# Substitutions in a minibinder designed against ribosome maturation factor RimM

The target is ribosome maturation factor RimM from a Chloroflexota bacterium.

Target sequence: MAALISIGRILRPHGVRGELVVDAAPGAVDDLAGLDTVYVGEPPAPCALAEVRWHRGRLLMRLVGCDDRDAAEAYRGRLVQIEAPSDAPLPPGVYYQRQILGLTVVTDAGETLGRIAAILETGANDVYVVQGEGGEVLIPAAPGVVQAVDLESGRMWVHLLEGLR

Starting minibinder sequence: QELSVEEKYEEVEKQIKTYYEILKKKMNKEILEIIIEIIEKKLKKAKKEGDLKKMREIFNEAVFLFFKLQRPVR

Predicted starting complex, target first:
């Protein structure tokens, strides 16, 4: 059986068309987008996913066959799960965040700065938070800065720009 | 309809275990264990305080974090 991961619990019906409000983390709509099936209840039962949308800070979900408020009421309190995502090969130079965390950062001069402890998402380049014995260094994930990533050795090579620290 | 503190604790623990099993072969194990330890420490404190709302927040934060780990980055 594929591993199931939780999205959140159904709080209540929404409207009269069978939509369900789900108590889910922000961005969960993206994790559900394109799926045919969700698993609802304990024990989990497969349900065909008809629609999912984000509305005013809430995840709204409609299941095939759940077409009115009375049907939706039966779902109150139930857990929604999905199959764990499968990894697909990524383009060169693209990595999952989990692969970046923990890499040892080394400068082109051979200095070890520390290990990547966090990734700060920005609207532009992400920022790697590197924790070392000398403290914290913030490294922008920009083309001129990140020189190479070697997952086998667990290293990221960076060009440390003057004034970066 | 609403879970008890004990039932919510078990739900969050089950999800944490699931995330560990999925991720332990896919990322740096030391980092994964630190993340799990932080979540479990928060959860135990919330359980001791009987703070069901905080336990729900911890559940959602854990879900968010595990999906974030699955995001590609350049």
């Amino acid at each position: 059986m594929a591993a199931l991961i939780s999205i959140g619990r159904i709080l209540r019906p929404h409207g009269v068309r069978g939509e369900l409000v789900v108590d889910a983390a922000p961005g969960a709509v993206d994790d559900l987008a394109g799926l045919d099936t969700v698993y609802v209840g304990e024990p989990p039962a497969p349900c065909a996913l008809a629609e999912v949308r984000w509305h005013r800070g809430r995840l709204l979900m409609r299941l095939v066959g759940c077409d009115d408020r009375d049907a939706a009421e039966a779902y109150r309190g139930r857990l929604v799960q999905i199959e764990a995502p499968s990894d697909a090969p990524l383009p060169p130079g693209v990595y999952y965040q989990r692969q970046i965390l923990g890499l040892t950062v080394v400068t082109d001069a051979g200095e070890t700065l520390g290990r990547i402890a966090a990734i700060l998402e920005t609207g532009a380049n992400d920022v790697y938070v590197v924790q070392g014995e000398g403290g914290e260094v913030l490294i922008p994930a920009a083309p001129g800065v990140v020189q190479a990533v070697d997952l086998e050795s667990g290293r990221m090579w960076v060009h440390l720009l003057e004034g970066l620290r | 309809q609403e879970l008890s503190v004990e039932e919510k604790y078990e739900e969050v623990e089950k999800q944490i275990k699931t995330y560990y099993e999925i991720l332990k072969k896919k990322m740096n194990k030391e980092i994964l264990e630190i993340i799990i330890e932080i979540i479990e420490k928060k959860l135990k404190k919330a359980k001791k305080e009987g703070d069901l709302k905080k336990m729900r927040e911890i559940f959602n934060e854990a879900v968010f974090l595990f999906f974030k780990l699955q995001r590609p980055v350049r």

All structures and outcomes described here are computational predictions, and none has been tested experimentally.

Step 1. K26Y, in the loop after the binder's first helix, is predicted to destabilize the complex severely. The original lysine forms a salt bridge with target D87 and lies against target R98, despite their like charges. With tyrosine, no reliable binding mode is found, possibly because a bulky neutral ring cannot replace the charge pairing. The starting design remains the baseline.

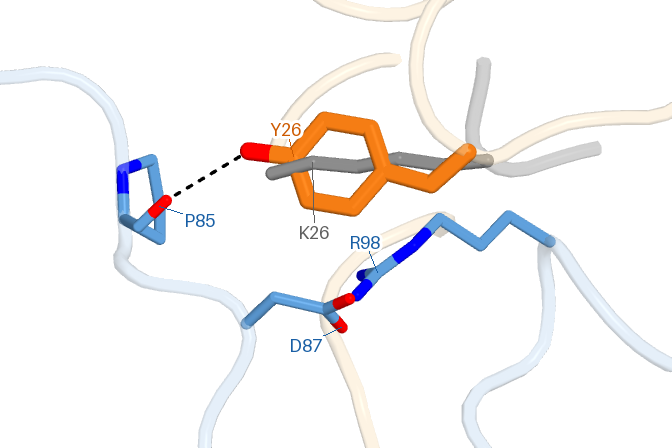
K26Y with target P85, D87 and R98; in all close-ups the old side chain is gray, the new one orange and target residues blue. The close-ups each come from a single predicted structure, whose polar contacts are dashed; the text counts only contacts that most of the models share.

Step 2. With F67H, in the binder's third helix, predicted binding is reduced. The phenylalanine rests in a largely nonpolar patch formed by target I5, I7, I82 and P85, with D31 alongside. Histidine hydrogen-bonds to D31 but gives up the nonpolar contacts. The polar bond apparently does not repay that loss, even with a new backbone bond between binder L69 and target Q97. F67 is kept.

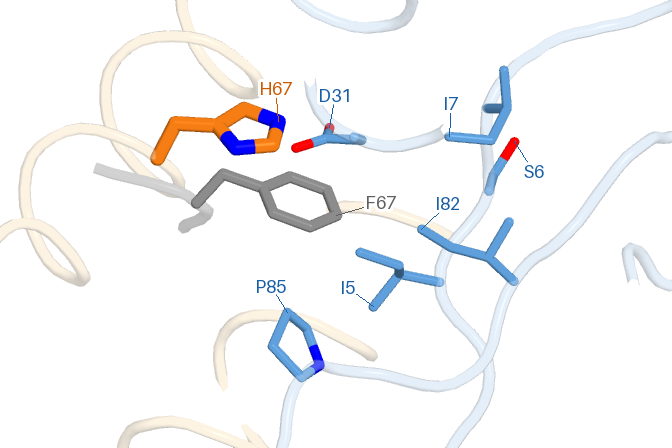
F67H with target I5, S6, I7, D31, I82 and P85.

Step 3. Q15E, in the binder's first helix, makes the modelled interaction stronger. The glutamine touches the target strand at I5 and S6, hydrogen-bonding to the side chain and backbone of S6. Glutamate preserves this bonding and loses the I5 contact. A carboxylate may be the better acceptor here, although the contacts show no clear gain. E15 enters the baseline.

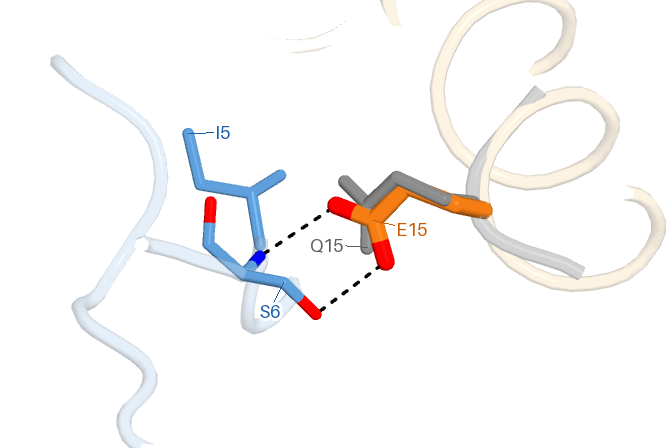
Q15E with target I5 and S6.

Step 4. K68P, near the end of the binder's third helix, is strongly disfavored by the calculation. The lysine hydrogen-bonds to target Q97 and the backbone of target I119, and lies against target E121. The variant cannot be placed on the target with confidence. Proline cannot form those side-chain bonds and may also distort the helix, so the baseline stands.

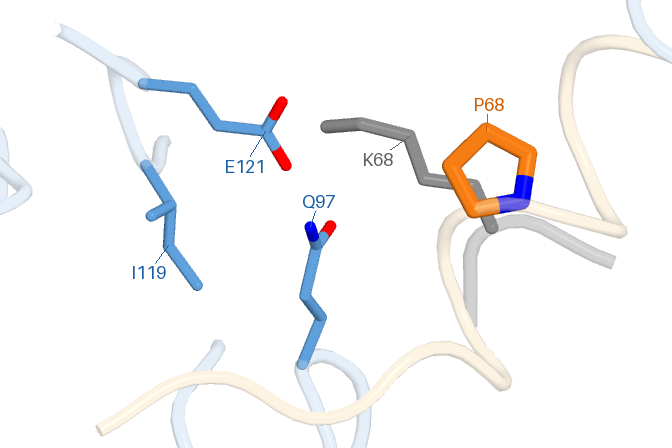
K68P with target Q97, I119 and E121.

Step 5. Together, E11A in the binder's first helix and F67A in its third greatly reduce predicted binding. The pair removes the salt bridge from E11 to target R9 and the ring that fills the patch around target I5, I7 and I82. No dependable complex emerges. Either loss could be responsible, and neither alanine is carried forward.

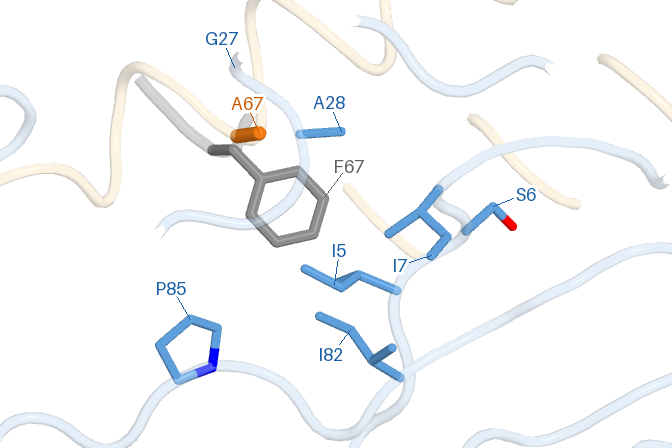
F67A with target I5, S6, I7, G27, A28, I82 and P85.

Step 6. The modelled interaction gets much weaker with N60D and F67Y, both in the binder's third helix. In the baseline, N60 hydrogen-bonds to target D23 and touches target A24 and A25. Aspartate would bring a negative charge to D23, while tyrosine would add a hydroxyl to the nonpolar patch. The variant has no well-defined placement, and this step cannot separate the two effects. Both substitutions are dropped.

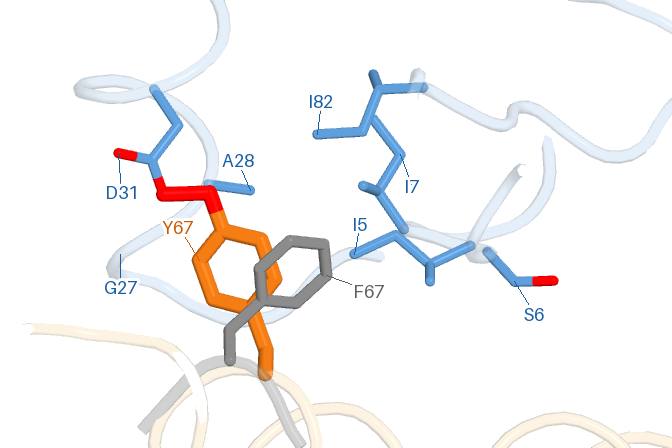
F67Y with target I5, S6, I7, G27, A28, D31 and I82.

Step 7. E15N, in the binder's first helix, leaves predicted binding essentially unchanged. Asparagine still bonds to the backbone of target S6 but no longer to its side chain, while binder Y19 and F59 gain contacts with target I5 and I7, respectively. These shifts may offset one another, and a negative charge does not appear essential here. The baseline retains E15.

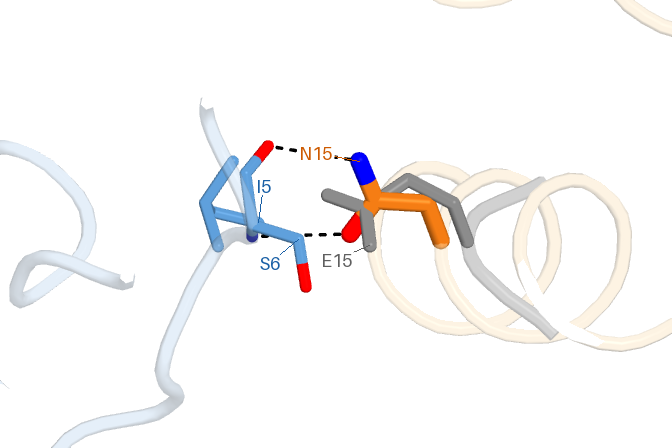
E15N with target I5 and S6.

Step 8. F67Y alone is predicted to destabilize the complex markedly. Tyrosine stays against target I5, D31, I82 and P85 but loses I7. Although other third-helix residues gain contacts, binder L3 leaves target R9 and binder E15 loses its bond to the backbone of target S6. The hydroxyl seems to fit poorly and shift the binder, so F67 stays. This substitution could suffice to explain step 6, leaving the effect of N60D unknown.

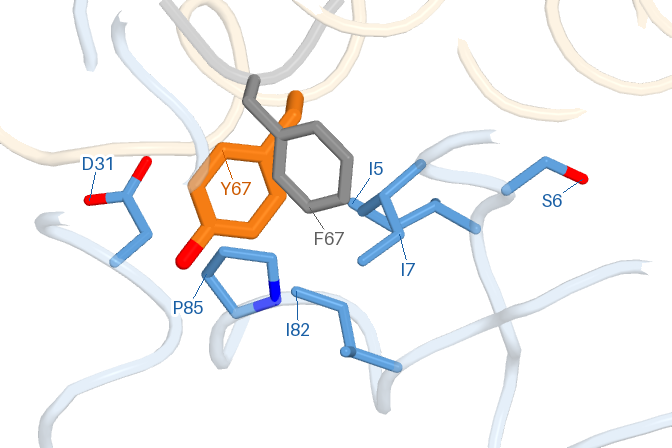
F67Y with target I5, S6, I7, D31, I82 and P85.

Step 9. The calculation heavily disfavors K68I in the binder's third helix combined with R71Y in its C-terminal tail. Isoleucine cannot reproduce the hydrogen bonds from K68 to target Q97 and I119, and tyrosine cannot form the salt bridge from R71 to target E121. No credible binding mode remains. Lost polar pairing is a plausible cause, but the share of each substitution is unknown. Neither is adopted.

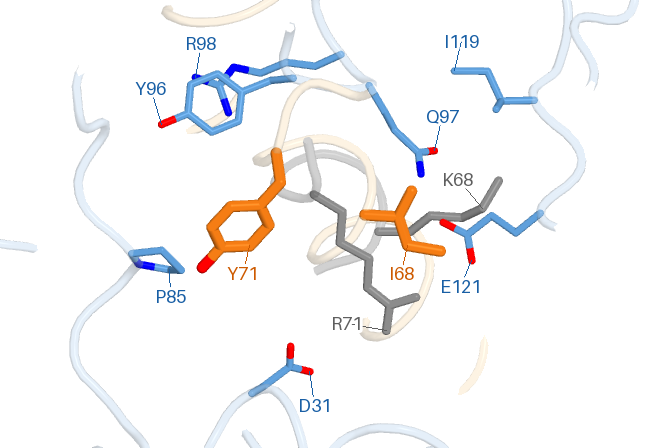
K68I and R71Y, overlaid on the baseline's pose, with target D31, P85, Y96, Q97, R98, I119 and E121.

Step 10. Predicted binding is sharply reduced by R56L, in the binder's third helix. The arginine only grazes target D23, whereas leucine sits against it. Binder L3 and F59 lose contact with target R9 and S6, respectively, while binder Y19, F64 and Q70 gain contacts. A nonpolar group may suit the acidic D23 poorly, but the contacts do not readily explain so large an effect. R56 is retained.

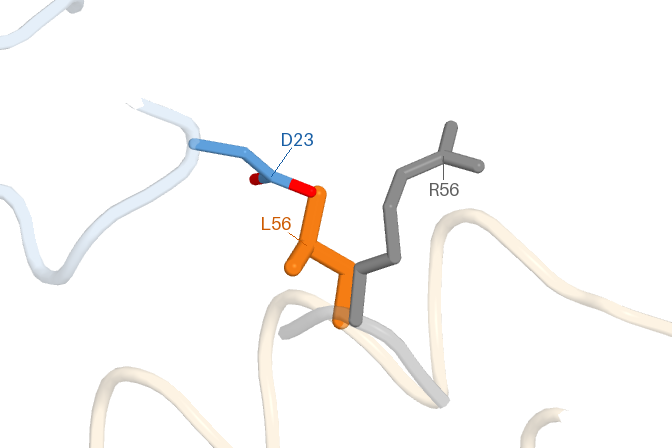
R56L with target D23.

Step 11. L69A, at the end of the binder's third helix, weakens the modelled interaction. Leucine forms a backbone hydrogen bond with target R98 and also nestles against that residue. Alanine keeps the bond and adds one to the backbone of target Q97, but loses the packing. Binder F67 also leaves target P85, and binder R74 loses its bond to target Y128. The larger side chain probably helps seat this end of the binder, and it is kept.

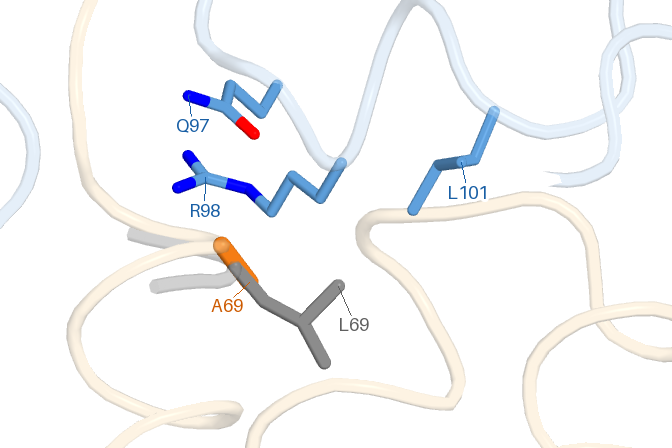
L69A with target Q97, R98 and L101.

Step 12. N28T, in the loop before the binder's second helix, is strongly disfavored by the calculation. Asparagine only brushes target L101 and R115, and threonine makes no persistent target contact. Binder N60 loses its hydrogen bond to target D23, while binder Y19 and Q70 gain contacts. The local contacts do not account for the outcome; the branched threonine may alter the loop's shape. N28 stays.

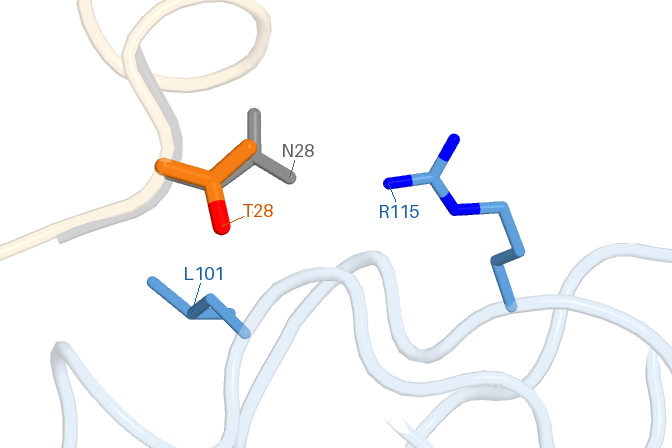
N28T with target L101 and R115.

Step 13. E15K in the binder's first helix and F59Y in its third are together predicted to destabilize the complex greatly. Both original residues meet target S6, E15 through hydrogen bonds and F59 through packing. Lysine replaces an acceptor with a positively charged donor, and tyrosine adds a hydroxyl that may crowd the site. The resulting placement is unreliable, and the cause cannot be assigned to either substitution. The baseline is unaltered.

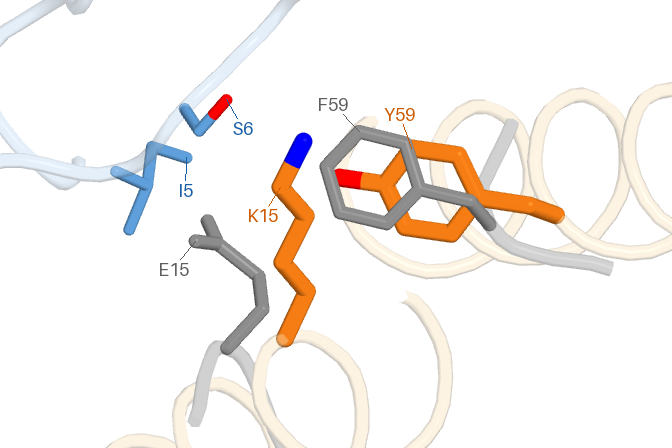
E15K and F59Y with target I5 and S6.

Step 14. With Q70M, at the end of the binder's third helix, predicted binding is improved. Methionine trades the glutamine's hydrogen bond to target R98 for contact with target P85, whose ring plausibly suits a flexible nonpolar side chain. Binder Y19 also gains contact with target I5, and the backbone of binder R74 bonds to target D126 instead of Y128. M70 joins E15 in the baseline.

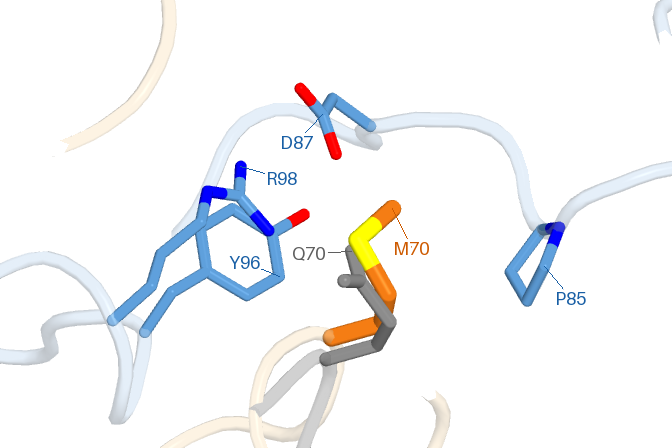
Q70M with target P85, D87, Y96 and R98.

Step 15. N60R and K68Q, both in the binder's third helix, are jointly predicted to stabilize the complex. R60 replaces the hydrogen bond to target D23 with a salt bridge and still touches target A24 and A25. Q68 preserves the lysine's bonds to target Q97 and the I119 backbone, along with its contact with target E121. The new charge pair is an attractive explanation, but neither substitution is tested alone. Both enter the baseline.

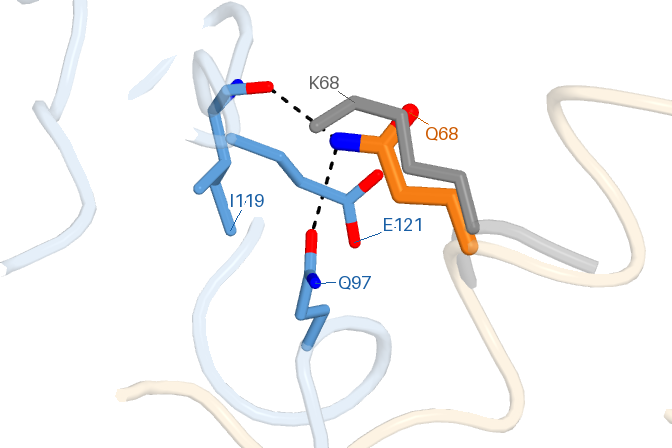
K68Q with target Q97, I119 and E121.

Step 16. The pair F66Q and L69Q, in the binder's third helix, makes the modelled interaction far weaker. In the baseline, F66 leans on target I5, while L69 lies against target R98 and bonds to it through the backbone. With both made polar, no trustworthy complex is obtained. Lost nonpolar packing would be consistent with step 11, although either position could dominate. Both original residues remain.

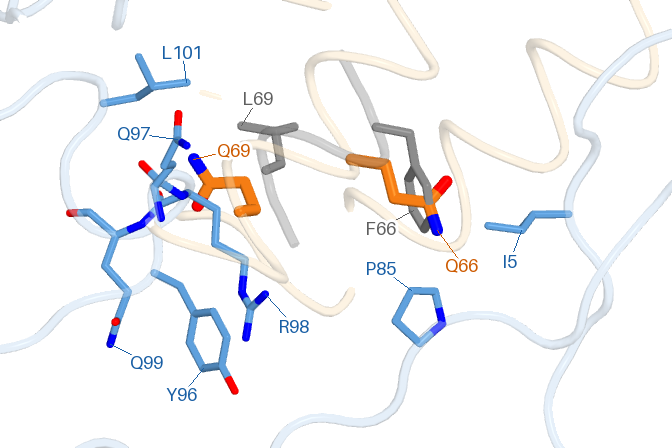
F66Q and L69Q, overlaid on the baseline's pose, with target I5, P85, Y96, Q97, R98, Q99 and L101.

Step 17. Q68E, in the binder's third helix, reduces predicted binding. Glutamate keeps the hydrogen bond to target Q97 but loses the one to the I119 backbone and puts a negative charge near target E121. Binder F64 also leaves target A25 and P26, and the tail's bonding to target D126 loosens. Unlike lysine and glutamine, glutamate offers no side-chain donor, which together with repulsion probably explains the result. Q68 is kept.

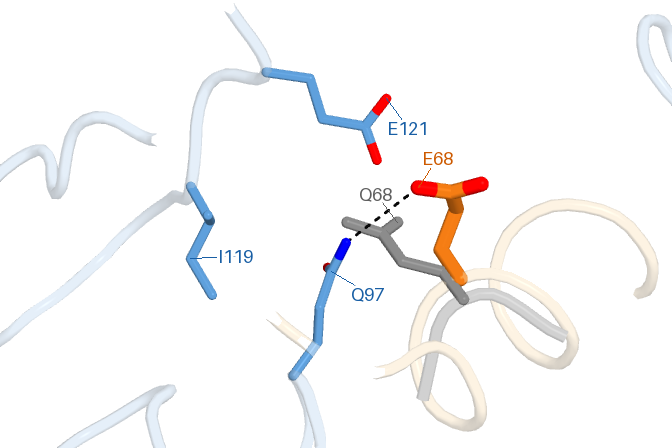
Q68E with target Q97, I119 and E121.

Step 18. K26E, in the loop after the binder's first helix, is disfavored by the calculation. Glutamate still touches target R98, but the salt bridge to target D87 gives way to a like-charge approach, and the backbone bond to R98 disappears. Binder M70 gains contact with target R98, while binder F64 loses target P26. Taken with step 1, this suggests that pairing with D87 matters more than complementing R98. K26 is retained.

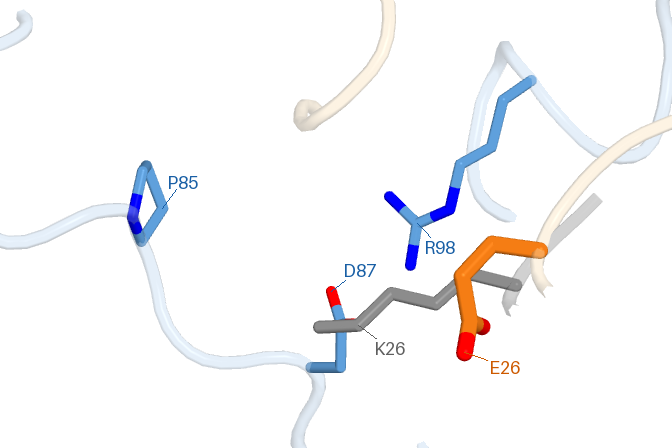
K26E with target P85, D87 and R98.

The best design overall is the baseline reached in step 15, carrying Q15E, N60R, K68Q and Q70M. Its interface is modelled with confidence, and its predicted binding is greatly improved over the starting design.

Final minibinder sequence: QELSVEEKYEEVEKEIKTYYEILKKKMNKEILEIIIEIIEKKLKKAKKEGDLKKMREIFREAVFLFFQLMRPVR

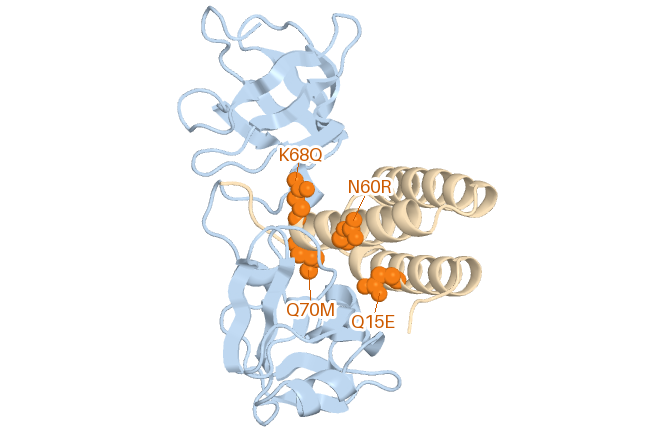
The final complex, with the target pale blue, the binder pale orange and side chains that differ from the start shown as orange spheres.

The predictions favor a binder with nonpolar packing along its third helix, surrounded by matched polar groups. At binder position 67 they prefer phenylalanine, set against target I5, I7, I82 and P85, over histidine or tyrosine. Leucine at 69 against target R98 and methionine at 70 against target P85 extend this packing.

Among the binder's polar positions, the calculation favors glutamate or asparagine at 15 for target S6, lysine at 26 for target D87, and a donor such as glutamine at 68 for the backbone of target I119. The best design also pairs R60 with target D23, E11 with target R9, and R71 with target D31 and E121, although these contributions are not isolated. Its tail adds backbone hydrogen bonds to target Y95, Q97 and D126.

The predictions argue against acidic side chains facing target D87 or E121, tyrosine at binder position 26, proline at 68 and a shortened side chain at 69. They also favor keeping binder N28 and R56, where the substitutions tried are costly even though the original residues make little contact with the target.